# Fitting an antibody to the helical face of a VapC toxin

A phenylalanine on one of the target's helices meets loops from both antibody chains, amid a hydrophobic patch bordered by charged residues. The target is a VapC family toxin from a type II toxin-antitoxin system of Saprospirales, and the binder is an antibody Fv.

Target: MLIDSNIIIIASKLTNIGVLNYLKKREKALCASIVSKIEVLGYHQLKQVEKEFLNNFFNAIPILQLDAVVAEKAIELRQRKPLSLADSILAATALVNNLPLFTDNIKDYAGIKGLKLISVDDALSSS

Starting design: VH: QVHLVQSGAEVKKPGASVKVSCKASGYTFTNNKMHWVRQAPGQRLEWMGWINLGSGETRYSQKFQDRVTITRDTSASTAYMELSSLRSEDTAVYYCALVEPSPFLRAMSIWGQGTMVTVSS VL: DIVMTQSPDSLAVSLGERATINCKSSQNLLRSFPEQFNLAWYQQKPGQPPKLLFYWGVLRASGVPDRFSGSGSGTDFTLTISSLQAEDVAVYYCHQSLSTPQTFGGGTKVEIK

Predicted structure:
Amino acid sequence: MLIDSNIIIIASKLTNIGVLNYLKKREKALCASIVSKIEVLGYHQLKQVEKEFLNNFFNAIPILQLDAVVAEKAIELRQRKPLSLADSILAATALVNNLPLFTDNIKDYAGIKGLKLISVDDALSSS
Amino acid sequence: QVHLVQSGAEVKKPGASVKVSCKASGYTFTNNKMHWVRQAPGQRLEWMGWINLGSGETRYSQKFQDRVTITRDTSASTAYMELSSLRSEDTAVYYCALVEPSPFLRAMSIWGQGTMVTVSS
Amino acid sequence: DIVMTQSPDSLAVSLGERATINCKSSQNLLRSFPEQFNLAWYQQKPGQPPKLLFYWGVLRASGVPDRFSGSGSGTDFTLTISSLQAEDVAVYYCHQSLSTPQTFGGGTKVEIK
């Protein structure tokens, strides 16, 4: 399961314990794109306690790289639909690796053929 | 599989020192922390301190800070706890414990078998 | 130091009945990030090391049976065994890791009635 940049931030909130439980149950199946790692850990206002936890999180799961295969797929997706660079790489990473994408932003990925999506509502229903 | 194997039971006289070893197998030392916790007979668990296995940084309970030294040997995958100036009230089972590597920073989930240290005159 | 107070000190419960163990901390255990309580529960059987049951107050550790549940917030936490089994006879400890020194509760001995 490939997670979007926002998912670990959403899961860190006390009111979102259901999302945290969903991720914990699937702990060994979690992975992230290198783009998501850059977006989260690159935030210039991260506090030290946030850096420590988030570094541990990304160091403990597979980080899928932006290679030539993923890049070609991302190019194809951007030609068909107005996607941000980050969203196109994330969607391409999910497709190339045959992984569902867990996101709070289902609408941004709607209509992408072959892309399996998991919403926050889906996670809350199953937890 | 991560396992912690501790050195054997020890009998010491008051004023002596003891050094307990804790060997980790199936684990590469990183920025994880090895904790030391003791339990006197019939008493609660008592946290003594930790060592960061990667950096060697230590944190001690103020109660033990003058008498405890926690070290590690990265090449041997072994941590050590040395307690000096032993007293009869230091008679306890001494445990090493590790947080299992996890994206969610679990609590101490991997424990050694314990080392009985008896201090008697 | 954060004082951890458990109640009761001992508890006798019939097989299949509910056991409830309380833990109170002298300070709020909420961490600023992630927003979770730095509280764990341990089970300890005679001659054995402690076994982790729950962390972050309510998160179940691997291999812990569904009859165990952790709940609570702030300074007040509860461990519940919904249907006591023979293998649940043990001493149960709460533990805080929010501040140094890390501290444990006094323990609650659970026995079959």
């Amino acid at each position: 399961m490939l997670i979007d940049s926002n998912i670990i931030i959403i899961a860190s909130k006390l009111t979102n314990i259901g999302v945290l439980n969903y991720l914990k149950k699937r702990e060994k199946a979690l992975c992230a794109s290198i783009v998501s790692k850059i977006e989260v850990l690159g935030y210039h206002q991260l506090k030290q306690v946030e850096k420590e936890f988030l570094n541990n999180f990304f160091n403990a799961i597979p980080i899928l790289q932006l290679d030539a295969v993923v890049a070609e797929k991302a190019i194809e997706l951007r030609q068909r639909k107005p996607l941000s660079l980050a969203d196109s790489i994330l969607a391409a990473t999910a497709l190339v690796n045959n992984l569902p994408l867990f996101t709070d932003n289902i609408k941004d990925y709607a209509g992408i053929k072959g892309l399996k999506l998991i919403s926050v509502d889906d996670a809350l229903s199953s937890s | 599989q991560v396992h912690l194997v501790q050195s054997g039971a020890e009998v010491k006289k008051p004023g002596a020192s003891v050094k307990v070893s804790c060997k980790a197998s199936g684990y590469t030392f990183t920025n994880n922390k090895m904790h030391w916790v003791r339990q006197a007979p019939g008493q609660r668990l008592e946290w003594m301190g930790w060592i960061n296995l990667g950096s060697g940084e230590t944190r001690y309970s103020q109660k033990f800070q003058d008498r405890v030294t926690i070290t590690r040997d990265t090449s041997a995958s072994t941590a050590y706890m040395e307690l000096s100036s032993l007293r009869s009230e230091d008679t306890a089972v001494y445990y090493c414990a590790l947080v299992e590597p996890s994206p969610f920073l679990r609590a101490m989930s991997i424990w050694g078998q314990g080392t009985m240290v008896t201090v008697s005159s | 130091d954060i004082v951890m107070t458990q109640s009761p000190d001992s508890l006798a419960v019939s097989l299949g009945e509910r056991a409830t163990i309380n833990c109170k901390s002298s300070q709020n255990l909420l961490r600023s990030f992630p927003e979770q309580f730095n509280l764990a529960w341990y089970q300890q059987k005679p001659g054995q090391p402690p076994k982790l049951l729950f962390y972050w107050g309510v998160l179940r550790a691997s291999g812990v049976p569904d009859r165990f549940s952790g709940s609570g917030s702030g300074t007040d936490f509860t461990l519940t065994i919904s249907s006591l089994q023979a293998e649940d006879v043990a001493v149960y400890y709460c533990h805080q890791s929010l501040s140094t020194p890390q501290t444990f509760g006094g323990g609650t001995k659970v026995e079959i009635k």

All structures and outcomes are computed, not measured, with each effect judged by comparing predicted interfaces. Antibody residues are marked HC (heavy chain) or LC (light chain) and numbered sequentially along each chain; unmarked residues belong to the target. Each trial edits the working design, the best so far, and is compared with it.

## Trial 1: HC Ser102 to Tyr, Phe104 to Ala and Leu105 to Val

This variant is predicted to bind far worse. Originally, these CDR-H3 residues hydrogen-bond to Glu27 and Asn56, fill a hollow lined by Leu20, Leu23, Leu30 and Phe57, and touch Phe53, respectively. The variant cannot be placed reliably, though lost hydrophobic bulk is a plausible cause.

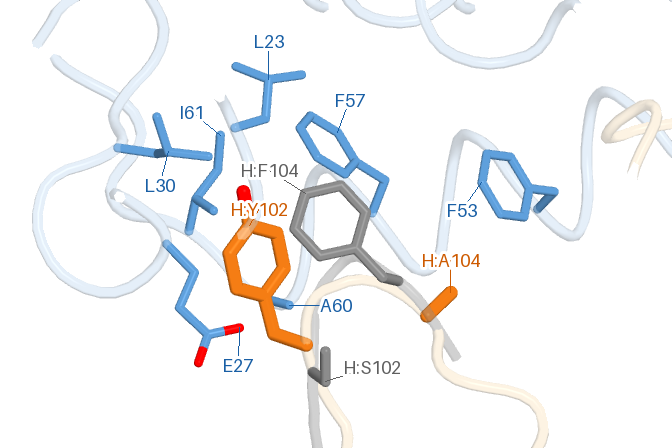
HC Ser102 to Tyr and Phe104 to Ala near Glu27 and Phe57, with old side chains gray, new ones orange and target residues blue. Each close-up shows one of several predicted models, with close polar atoms joined by dashes; some don't hold up in repeat predictions, and the text doesn't count them.

## Trial 2: HC Ser102 to Tyr and Phe104 to Tyr

Predicted binding is far worse. HC Tyr102 trades serine's two hydrogen bonds for one to the Glu27 backbone. HC Tyr104 shifts from Lys24, Glu27 and Leu30 toward Ile8 and Phe53, perhaps because its hydroxyl suits the hollow poorly.

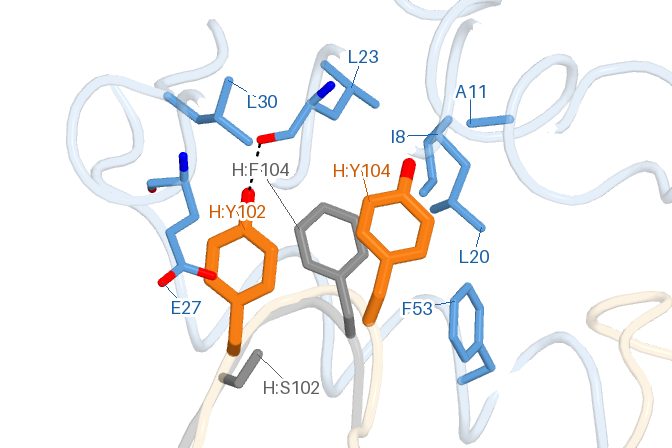
HC Ser102 to Tyr and Phe104 to Tyr near Leu23, Glu27 and Phe53.

## Trial 3: HC Pro101 to Leu and Arg106 to Gln

The pair is predicted to bind better and is carried forward. HC Leu101 reaches Ala60, where proline had no steady partner. HC Gln106 gives up arginine's salt bridge to Glu27 and rests against Phe53, while HC Lys33 gains a bridge to Glu52. These gains may outweigh the lost bridge.

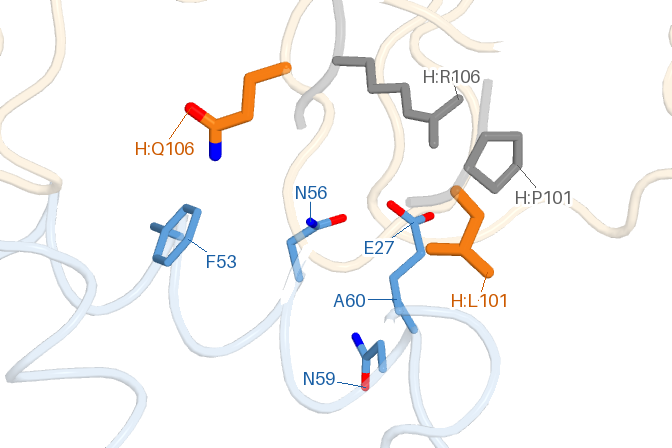
HC Pro101 to Leu and Arg106 to Gln near Glu27, Phe53 and Ala60.

## Trial 4: HC Lys33 to Tyr, HC Pro103 to Ile and LC Phe33 to His

The model predicts far worse binding. The edits remove the charge facing Glu52, the proline against Phe57, Ala60 and Ile61, and the nonpolar ring beside Phe53 and Leu54. No dependable pose emerges to separate their effects.

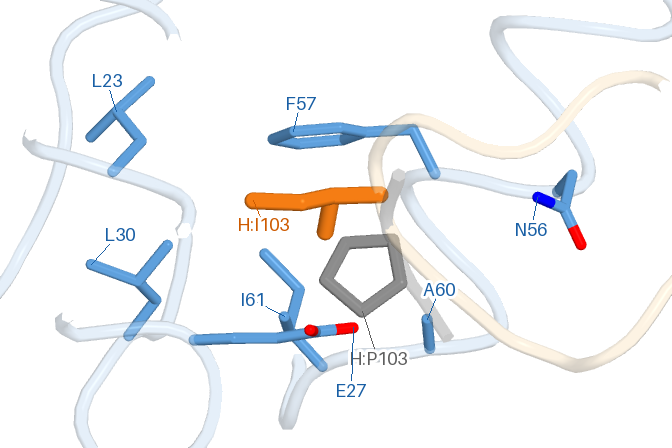
HC Pro103 to Ile near Phe57, Ala60 and Ile61.

## Trial 5: LC Gln36 to Leu, Asn38 to Ser and Val58 to Ile

Together these are predicted to bind better, and all join the working design. LC Leu36 offers Leu20 a nonpolar partner in place of glutamine, and the longer LC Ile58 reaches Ile17. LC position 38 has no lasting contact either way. Closer hydrophobic matching may explain the gain.

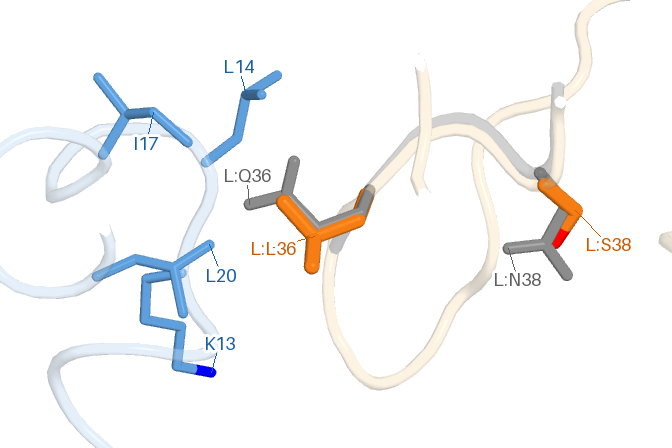
LC Gln36 to Leu and Asn38 to Ser near Leu14, Ile17 and Leu20.

## Trial 6: HC Pro103 to Gln, LC Leu30 to Tyr and LC Glu35 to Gln

Far worse binding is expected. HC Gln103 bonds to the Glu27 backbone but leaves Ala60, and HC Ser102 loses both hydrogen bonds, suggesting that proline shapes the loop. Neutral LC Gln35 forfeits the salt bridge to Lys13. Neither residue at LC position 30 engages the target steadily.

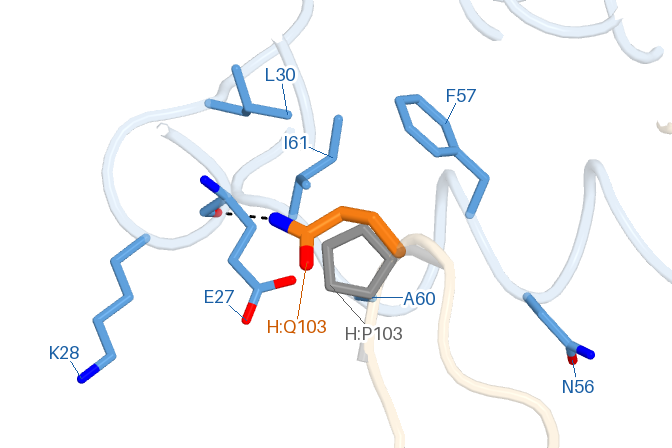
HC Pro103 to Gln near Glu27, Phe57 and Ala60.

## Trial 7: HC Leu105 to Phe, LC Phe33 to Trp and LC Ile58 to Leu

This combination is predicted to bind far worse. HC Phe105 loses leucine's faint contact with Asn56, and LC Leu58 leaves Ile17, only grazing Leu14. LC Trp33 keeps phenylalanine's neighbors and adds a hydrogen bond to Ser12. These modest changes do not readily explain so large a drop.

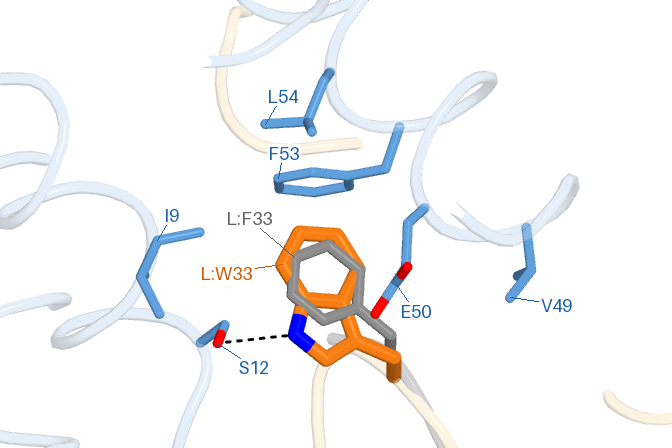
LC Phe33 to Trp near Ser12, Phe53 and Leu54.

## Trial 8: HC Phe104 to Tyr and LC Leu59 to Gln

The prediction is for worse binding. HC Tyr104 again abandons Lys24, Glu27 and Leu30 for Phe53. In CDR-L2, LC Gln59 turns leucine's light touches into hydrogen bonds with Asn21 and Lys24, but exposed bonds like these compete with water and may add little.

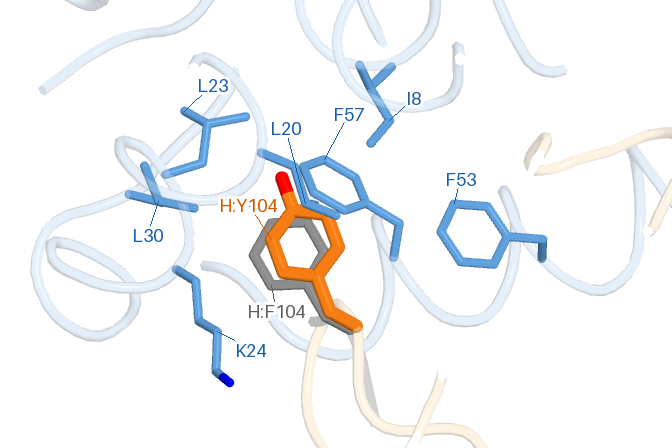
HC Phe104 to Tyr near Leu20, Phe53 and Phe57.

## Trial 9: LC Arg31 to Asp and Leu59 to Val

This design is expected to bind worse. LC Asp31 loses arginine's marginal contact with Val49, and the shorter LC Val59 retains only Lys24. The bridge from LC Glu35 to Lys13 also disappears, possibly because the charge reversal disturbs CDR-L1.

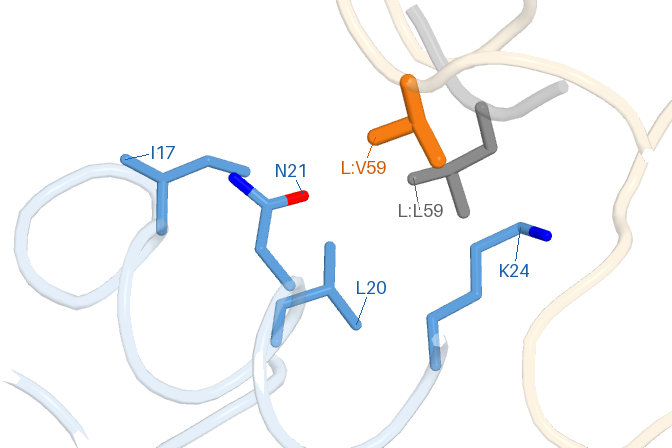
LC Leu59 to Val near Leu20, Asn21 and Lys24.

## Trial 10: HC Phe104 to Leu and LC Phe33 to Trp

Binding is predicted to be worse. HC Leu104 stays in the hollow but no longer reaches Glu27 or Leu30, so it probably fills the space less well. LC Trp33 again bonds to Ser12, without rescuing the pair.

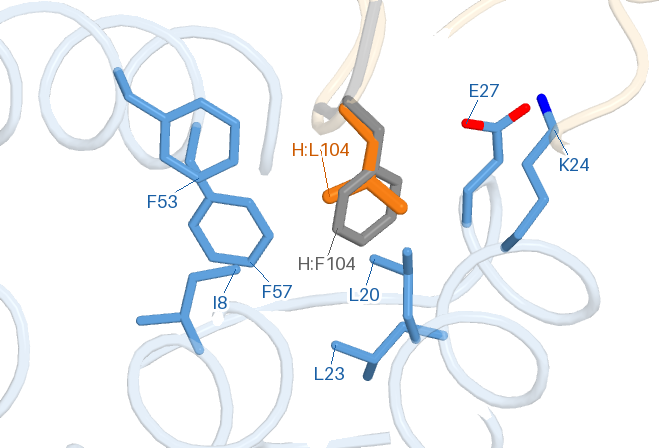
HC Phe104 to Leu near Leu20, Leu23 and Phe57.

## Trial 11: HC Pro103 to Leu and Phe104 to Leu

The two leucines are predicted to bind far worse. HC Leu103 moves from Ala60 and Ile61 toward Leu23, Glu27 and Leu30, while HC Leu104 touches only Leu20, Phe53 and Phe57. HC Ser102 loses its backbone bond to Asn56. Hydrophobicity alone seems unable to replace the original shapes.

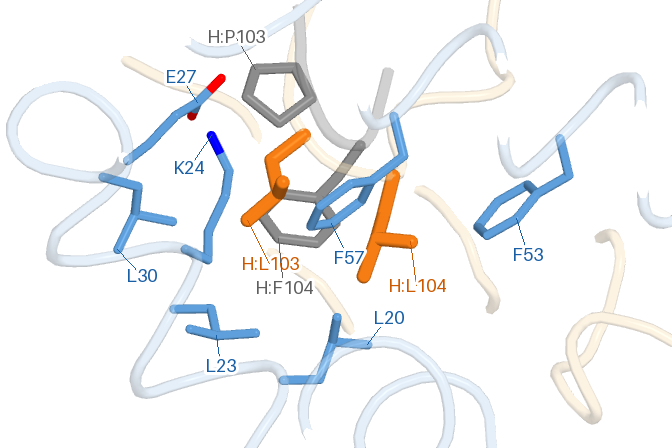
HC Pro103 to Leu and Phe104 to Leu near Leu23, Leu30 and Phe57.

## Trial 12: HC Ala107 to Ser and LC Gly57 to Ala

Better binding is predicted, and the working design takes both edits. Neither position contacts the target steadily, before or after, and HC Phe104 loses its touch on Glu27. The contacts leave the gain unexplained; firmer CDR-H3 or CDR-L2 loops are one possibility.

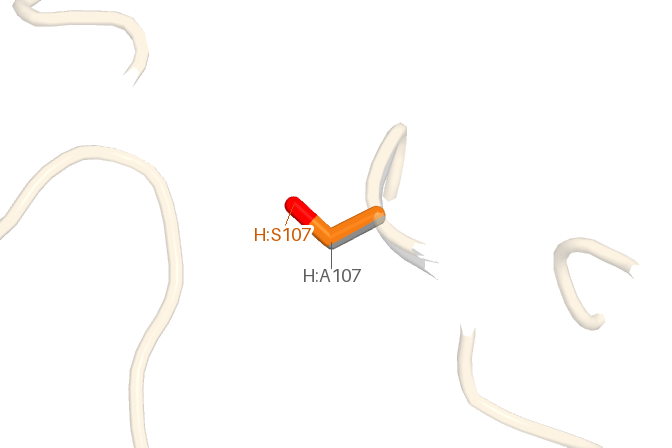
HC Ala107 to Ser, with no target residue close enough to draw.

## Trial 13: HC Pro103 to Leu and LC Leu59 to Phe

Here predicted binding becomes far worse. LC Phe59 adds Ile17 to leucine's partners, but HC Leu103 leaves Ala60 and bonds to the Glu27 backbone. HC Ser102 again loses its bond to Asn56. Unlike proline, leucine has a backbone NH and more freedom, which may let the loop reseat.

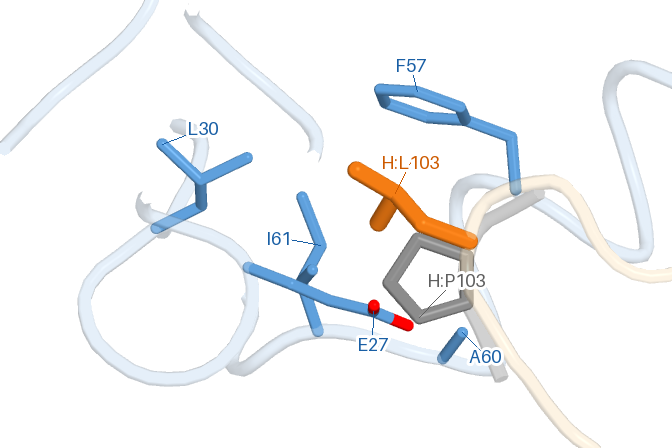
HC Pro103 to Leu near Glu27, Ala60 and Ile61.

## Trial 14: LC Pro34 to Leu and Glu35 to Ile

These CDR-L1 edits are expected to bind far worse. LC Leu34 keeps proline's contacts with Ser12 and Phe53. LC Ile35 retains the backbone bond to Ser12 but loses the Lys13 salt bridge and the bond to the Leu14 backbone, both probably valuable. The bridge from HC Lys33 to Glu52 also goes.

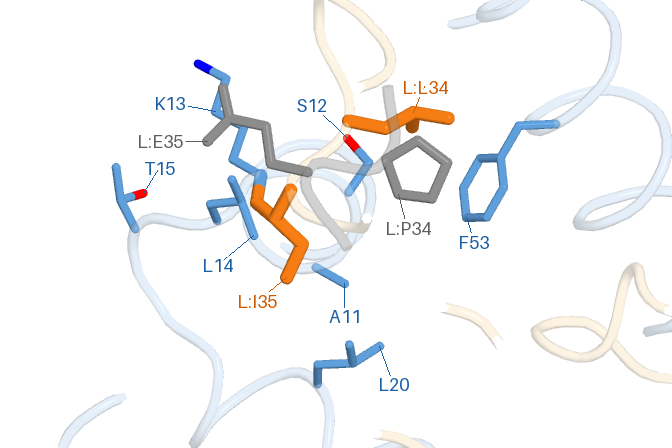
LC Pro34 to Leu and Glu35 to Ile near Ser12, Lys13 and Leu14.

## Trial 15: HC Gln106 to Tyr and LC Glu35 to Asp

The result is far worse predicted binding. HC Tyr106 stays against Phe53 and adds hydrogen bonds to its backbone and to Asn56. LC Asp35 makes backbone bonds with Ser12 and Leu14 but loses the Lys13 bridge despite keeping its charge, suggesting that reach matters too.

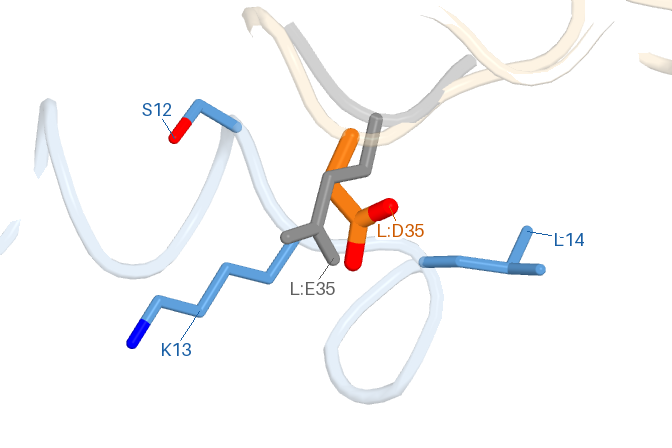
LC Glu35 to Asp near Ser12, Lys13 and Leu14.

## Trial 16: HC Phe104 to Tyr and LC Leu30 to Phe

The variant is predicted to bind worse. HC Tyr104 trades Lys24 and Leu30 for Phe53, again suggesting a poorly accommodated hydroxyl. LC Phe30 loses leucine's slight contact with Leu14.

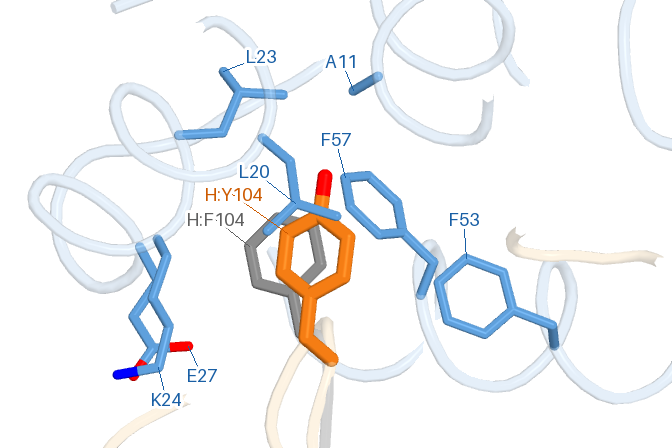
HC Phe104 to Tyr near Leu23, Lys24 and Phe53.

## The resulting design

The best design comes from trial 12 and is predicted to bind far better than the start. It carries HC Leu101, Gln106 and Ser107, with LC Leu36, Ser38, Ala57 and Ile58.

Final design: VH: QVHLVQSGAEVKKPGASVKVSCKASGYTFTNNKMHWVRQAPGQRLEWMGWINLGSGETRYSQKFQDRVTITRDTSASTAYMELSSLRSEDTAVYYCALVELSPFLQSMSIWGQGTMVTVSS VL: DIVMTQSPDSLAVSLGERATINCKSSQNLLRSFPELFSLAWYQQKPGQPPKLLFYWAILRASGVPDRFSGSGSGTDFTLTISSLQAEDVAVYYCHQSLSTPQTFGGGTKVEIK

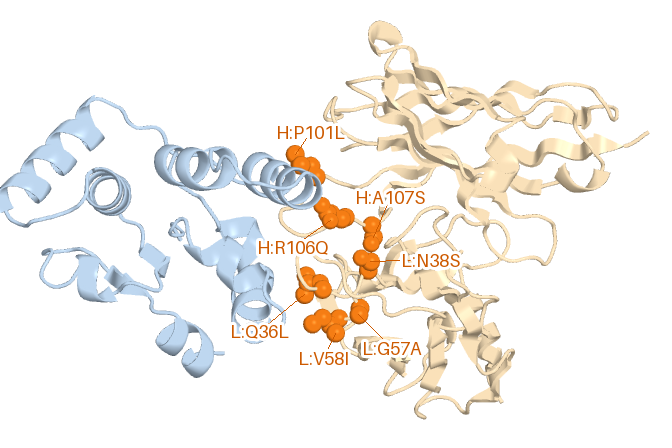
The final complex, with the target pale blue, the antibody pale orange and changed side chains as orange spheres.

## What this target wants

Because edits came in groups, single-position preferences are inferences. The predictions favor a CDR-H3 with small, polar HC Ser102 bonding to Glu27 and Asn56, rigid HC Pro103 against Phe57, Ala60 and Ile61, and aromatic HC Phe104 in the hydrophobic hollow. In CDR-L1, they favor LC Phe33 and Pro34 against Phe53, and the charge and length of LC Glu35 for Lys13.

Around this core, they favor aliphatic side chains: HC Leu101 at Ala60, LC Leu36 and Leu59 at Leu20, and LC Ile58 at Ile17. HC Gln106 lies against Phe53, and HC Lys33 pairs with Glu52.

They disfavor tyrosine at HC 102, tyrosine or smaller side chains at HC 104, replacing HC Pro103, and neutralizing or shortening LC Glu35. New hydrogen bonds repeatedly accompany worse predicted binding when this core is disturbed.